The target is a TIGR00725 family protein from Betaproteobacteria.

Target sequence: MPVGVIGPRVATEEQTRVAETIAHALARAGIAIVGGGKGGVMEAAARGAHRAGGVAIGLLPEDDAQRANRYLSVALPTGLGITRNSLIARSSLCLVAVGGGLGTLSEIALGLQWGKPVFAACDAPLVAGVETFASADVLLVRAARWLTMLA

Starting nanobody, numbered sequentially along its chain: QVQLVESGGGSVQAGGSLRLSCAASGTFSSFLVVGWFRQAPGKEREGVAALIIAIDFPYYADSVKGRFTVSLDNAKNTVYLQMNSLKPEDTALYYCAATSESVVSIFNPGDYDYWGQGTQVTVSA

Co-folded model of the target and the binder:
């Protein structure tokens, strides 16, 4: 199953850098990345996975893939609008939240409801049960430890 | 008790290369992070490079990006620091360090539980 990298459609430079780094590191290790397939953090995560030679999957809210970012390996139109956020949370092994607002919060809440770890950075929504980190390196160390415990 | 032992230090002229090795009495796969730190005379210990073992992902200090490479050889149970394009400012005592616990910062020396005694690197102009 892929790791979900979630965050806002319009991102700060820091959010972009952190999302790209995390997705790149995970994809380089052979882990597919799933996200919303649009701009901001979604695009940065797809770019990171693409640059690692890895897999980036986008679940798009629209009926077609015309507005997909250019770094996706697989672009899946859902036609579900914002409710496609539930598919991102469901299909993810765990979630990495980099910033974000209500859409990211909805994915966090569903991930936690379904017993999935949520690792957060860059002022992602604060929710009980989310582990929050000051930087990409610390988040990656924690996520890597959790992923090895699954094996 | 895990012991770390560095080797490969020495003297080179600027522009030269050295490869440092770090051997462990236990397996490196039991650690979460292995880091390389250095300390020049009169300076604080600073992080140089680190490797997140489980995902084989390196981190580098800005001052060494593109010149240094950290790697792990599982078969030899040895971590390497390949140092290319060396500069006089790279002169320092170099330490290998490891932790099996989460870190507050990947380059925070206080987060590392196991330390070698260090190997000297000297780069002349």

Every structure and binding outcome here is computationally predicted, not measured.

Problem: The binder's S105 brushes target D137 and V138, while its I106 rests against D137 and makes a backbone hydrogen bond to it. Which direction does binding move with S to D at position 105 plus I to V at position 106?

Solution: Sharply downward, by prediction, so the starting design remains the parent. The variant cannot be placed confidently on the target. A new negative charge near D137 may be repelled, but neither swap is tested alone.

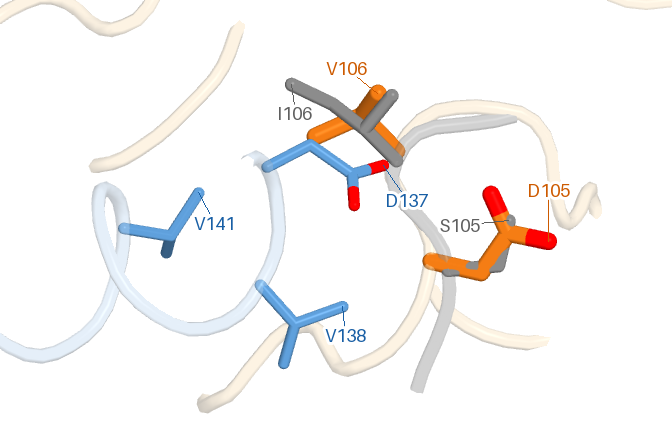
S to D at 105 and I to V at 106, overlaid on the parent's pose near target D137, V138 and V141, with old side chains gray, new ones orange and target residues blue. Each close-up shows one of several predicted models, with close polar atoms joined by dashes; a bond that most other predictions lack is treated as absent in the text.

Problem: The binder's D56 makes a backbone hydrogen bond to target R28. Can you tell whether D to W at position 56 affects binding?

Solution: It seems to: predicted binding weakens greatly, and the parent stays. No reliable pose emerges. Tryptophan may crowd this spot, and it removes a negative charge beside the arginine.

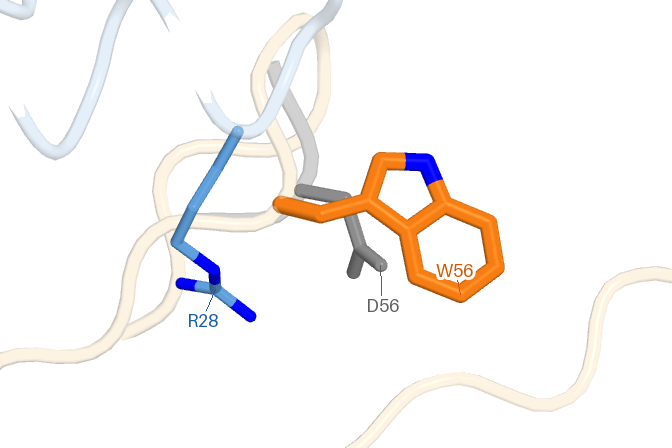
D to W at 56, with target R28.

Problem: The binder's V33 lies against target V141. How is binding affected by V to P at position 33?

Solution: Negatively, in the prediction, so the swap is dropped. P33 still meets V141, but the binder's Y59 loses target L140. Proline restricts the backbone and lacks an amide hydrogen, which may shift neighboring strands.

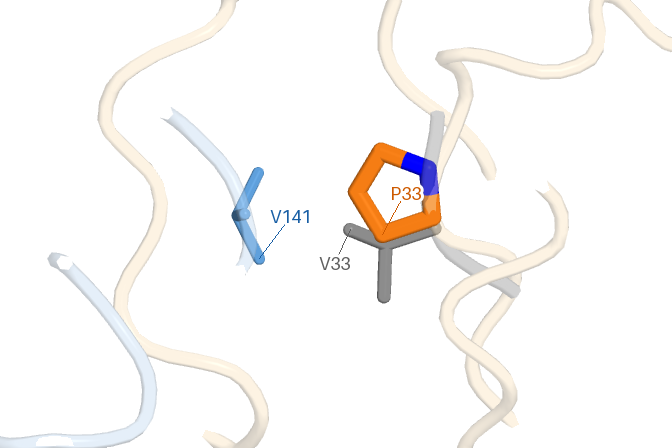
V to P at 33, with target V141.

Problem: The binder's Y59 contacts target D137 and L140 and hydrogen-bonds to the D137 backbone, while its S100 grazes target R145. Is Y to F at position 59, with S to R at position 100, a gain-of-affinity change?

Solution: Yes, predicted affinity improves, and this variant becomes the parent. F59 keeps both neighbors without the hydrogen bond, and R100 finds no stable partner. The binder's F57 also loses L140, and its I106 loses the hydrogen bond to D137. A less polar ring may suit the surface by L140, but the contacts do not explain the gain or show which swap earns it.

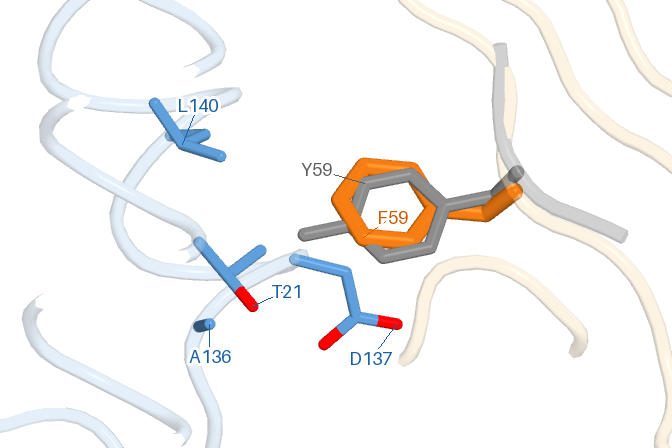
Y to F at 59, with target T21, A136, D137 and L140.

Problem: The binder's L32 sits against target V141 and R145. Which direction does binding move with L to F at position 32?

Solution: Steeply downward, as modelled, and leucine stays. The prediction settles on no trustworthy pose. Both side chains are hydrophobic, so the flat ring's shape may be the difficulty.

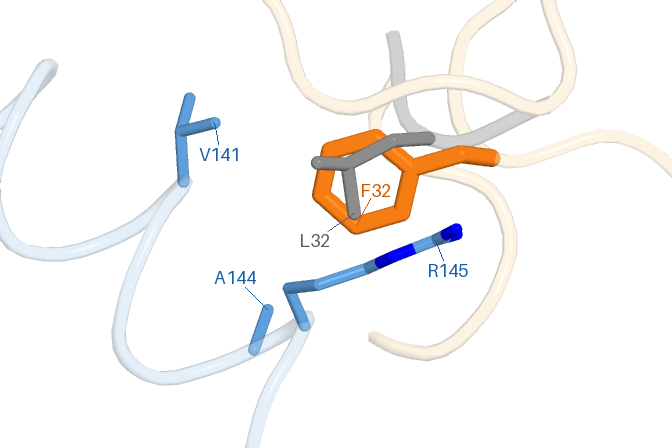
L to F at 32, with target V141, A144 and R145.

Problem: The binder's A54 only skims target T148. Does A to P at position 54 affect binding?

Solution: It seems to: predicted binding improves, and P54 is carried into the new parent. It nestles against A144 and T148, and the binder's L32 now reaches A144 too. Proline adds a compact nonpolar surface and may hold the CDR2 loop in a shape that fits the target helix.

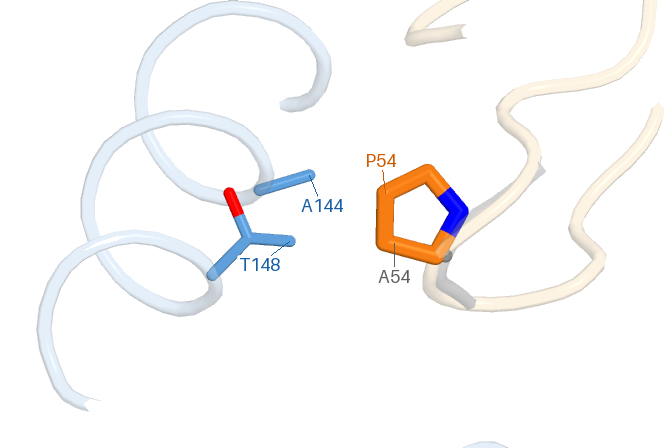
A to P at 54, with target A144 and T148.

Problem: The binder's P54 contacts target A144 and T148, and its S105 lightly touches target V138. How is binding affected by P to R at position 54 together with S to E at position 105?

Solution: Very negatively, by prediction, so neither is kept. R54 contacts and hydrogen-bonds to T148 but leaves A144, while E105 still only grazes V138. The binder's L32 loses A144 and its V103 loses target V141. The new hydrogen bond apparently cannot offset the lost nonpolar contact, though either swap could be responsible.

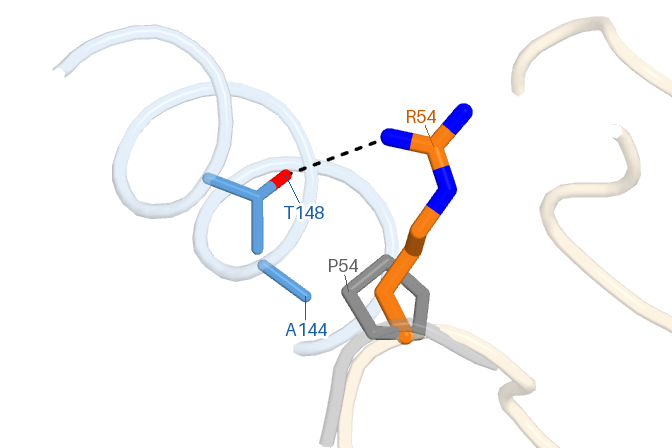
P to R at 54, with target A144 and T148.

Problem: The parent's L32 touches target V141, A144 and R145. Is L to W at position 32 a gain-of-affinity swap?

Solution: No, it reduces predicted affinity, and the parent stands. W32 keeps V141 and R145 but misses A144. The binder's E101 loses its salt bridge to R145, and its V103 loses V141. The broad ring probably fits this stretch of helix less neatly and disturbs CDR3.

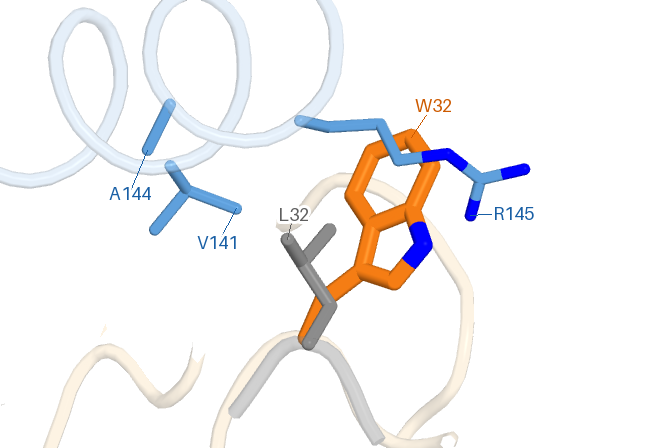
L to W at 32, with target V141, A144 and R145.

Problem: The binder's L32 meets target V141, A144 and R145, and its I106 leans on target D137. Which direction does binding move with L to T at position 32 plus I to V at position 106?

Solution: Downward, in the prediction, and both swaps are discarded. T32 retains only R145, and the binder's V33 loses V141. V106 keeps D137 and adds a backbone hydrogen bond to it. This points toward threonine being too short and polar to cover V141, although the pairing prevents a firm verdict.

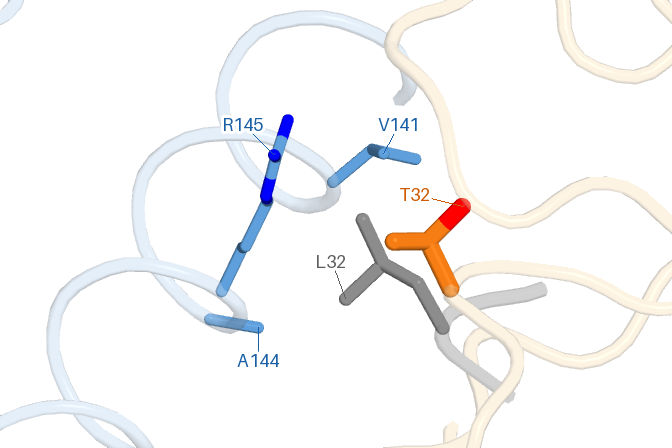
L to T at 32, with target V141, A144 and R145.

Problem: The binder's P54 rests on target A144 and T148. Can you tell whether P to I at position 54 affects binding?

Solution: It seems to: computed binding weakens greatly, so proline stays. I54 touches the same residues, so the contacts do not explain the drop. Proline's value may lie more in shaping the backbone than in being nonpolar.

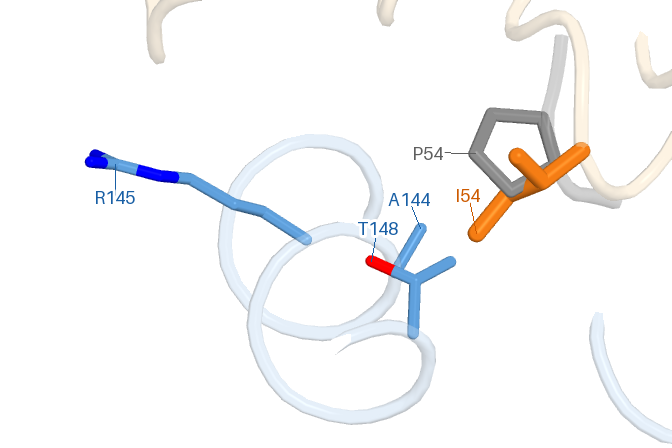
P to I at 54, with target A144, R145 and T148.

Problem: The binder's L32 lies across target V141, A144 and R145. How is binding affected by L to Y at position 32?

Solution: Very negatively, as predicted, and the parent is unchanged. Y32 holds only R145, giving up the nonpolar V141 and A144. Leucine's branched shape seems to fit better than any aromatic ring. Size alone is not the explanation, since the larger tryptophan costs less.

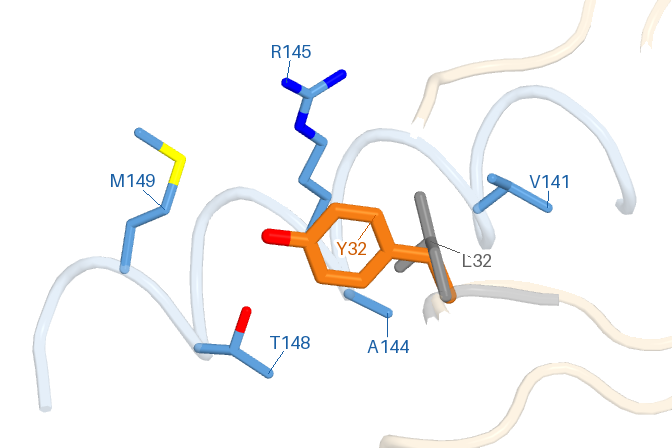
L to Y at 32, with target V141, A144, R145, T148 and M149.

Problem: The binder's F57 lies against target H24, A25 and R28. Is F to D at position 57 a gain-of-affinity swap?

Solution: No, it reduces predicted affinity greatly, and F57 remains. D57 keeps only A25, although the binder's D56 gains a salt bridge to R28. Besides removing the ring, the swap puts a charge against nonpolar A25 and next to acidic D56, which may be costly.

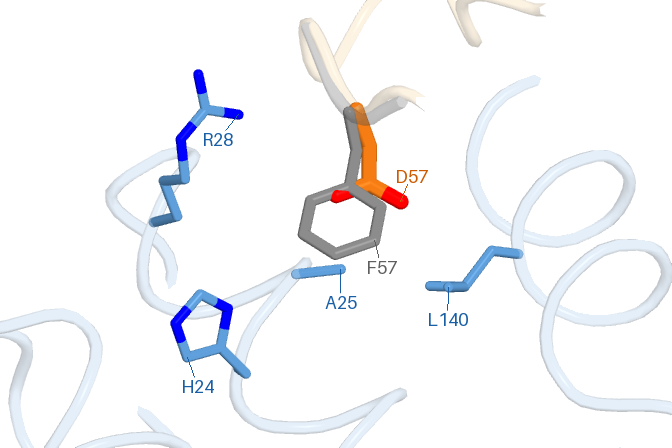
F to D at 57, with target H24, A25, R28 and L140.

Problem: The binder's P54 sits by target A144 and T148. Which direction does binding move with P to Y at position 54?

Solution: Downward, in the model, so the swap is set aside. Y54 keeps T148 but trades A144 for target L147. The new contact probably fails to make up for proline's compact fit and backbone restraint.

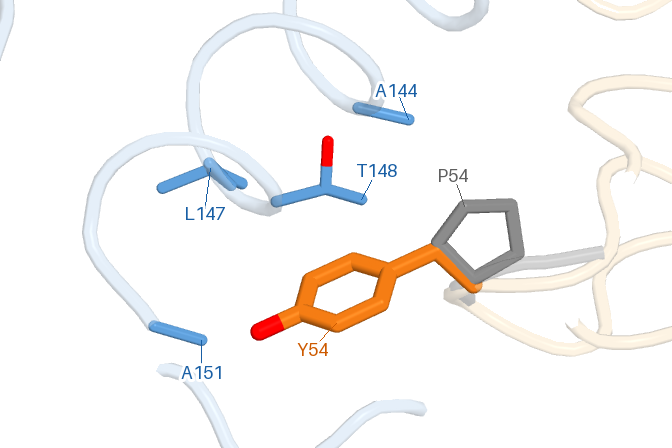
P to Y at 54, with target A144, L147, T148 and A151.

Problem: The binder's V103 contacts target V141. Does V to W at position 103 affect binding?

Solution: It seems to: predicted binding weakens, and valine stays. W103 moves to target F133, V138 and R142. The binder's S102 gains a hydrogen bond to R142 and contact with R145, and its V104 takes over V141. Meanwhile, the binder's L32 loses A144 and its E101 loses the salt bridge to R145. The bulky ring appears to rearrange CDR3 into a poorer fit despite the added contacts.

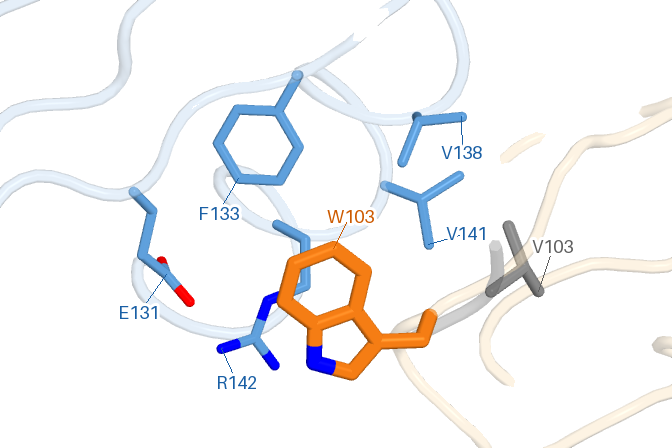
V to W at 103, with target E131, F133, V138, V141 and R142.

Problem: The binder's F57 touches target H24, A25 and R28, and its F59 touches target T21, D137 and L140. How is binding affected by F to S at position 57 with F to Y at position 59?

Solution: It isn't, really: predicted binding is about the same, and the parent is retained. S57 only brushes A25 and R28, Y59 keeps just D137, and the binder's D56 gains a salt bridge to R28. That bridge may compensate, but it also appears with D57. The contrast suggests that aspartate's charge matters more than the missing ring, though the second swap clouds the comparison.

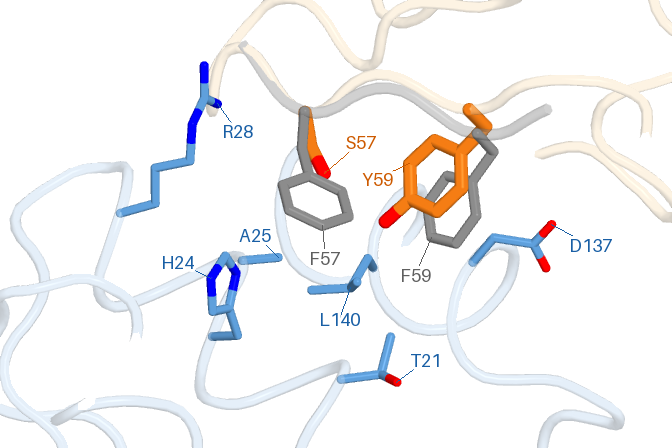
F to S at 57 and F to Y at 59, with target T21, H24, A25, R28, D137 and L140.

Problem: The binder's E101 forms a salt bridge with target R145. Is E to G at position 101 a gain-of-affinity swap?

Solution: Yes, predicted affinity improves, and G101 is carried forward. It makes only glancing contact with V141 and R145, but the binder's V103 gains target V138 and its I106 regains the backbone hydrogen bond to D137. Glycine's flexibility may let CDR3 settle closer, which could be worth more than the salt bridge.

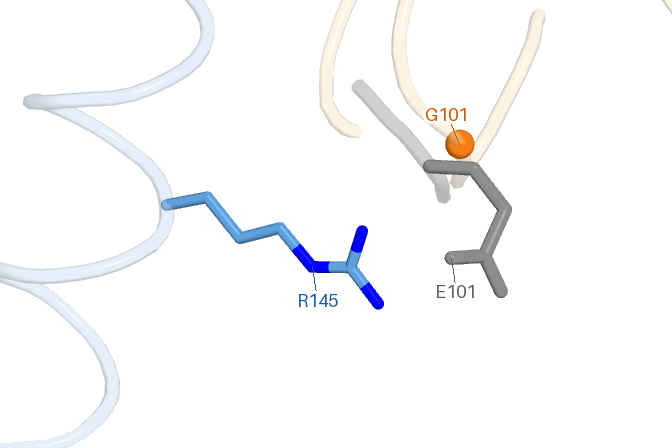
E to G at 101, with target R145.

This variant is the best overall, combining P54, F59, R100 and G101. Its predicted binding is far better than that of the starting design, and its interface is modelled with confidence.

Final sequence: QVQLVESGGGSVQAGGSLRLSCAASGTFSSFLVVGWFRQAPGKEREGVAALIIPIDFPFYADSVKGRFTVSLDNAKNTVYLQMNSLKPEDTALYYCAATRGSVVSIFNPGDYDYWGQGTQVTVSA

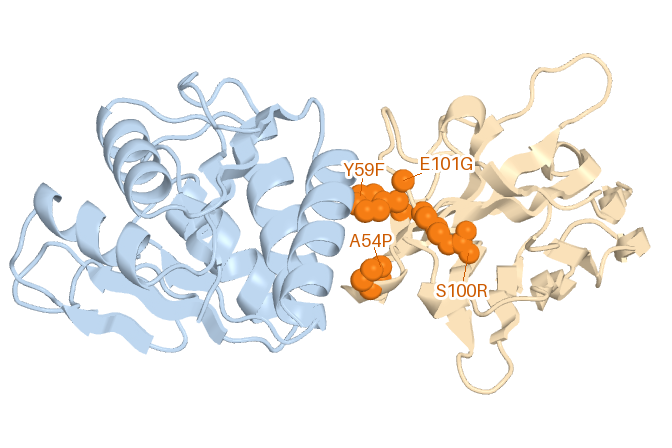
The whole final complex, with the target pale blue, the binder pale orange and the side chains that differ from the start as orange spheres.

For this target, the predictions favor close, largely nonpolar contact along its helices. Target V141 is central, met by the binder's L32, V33, I52 and V103, with I52 also touching L140. Keep these side chains aliphatic, especially leucine at 32. Proline is favored at binder position 54, against target A144 and T148, next to I55 on target A29 and A144.

Near target R28, the predictions favor keeping the binder's D56 and its backbone hydrogen bond. The binder's F57 covers target H24, A25 and R28, though serine is tolerated there when paired with Y59. The binder's F59 covers target T21, D137 and L140, but its benefit is never separated from that of R100. In CDR3, glycine is favored at 101, with I106 holding target D137.

The predictions disfavor aromatic rings at binder positions 32 and 54, tryptophan at 56 or 103, proline at 33, isoleucine at 54 and aspartate at 57. Acidic residues at 105, and arginine at 54 or threonine at 32, are suspect but tested only in pairs. Judge each swap by the fit of the whole interface, because an added hydrogen bond or salt bridge does not by itself bring better predicted binding.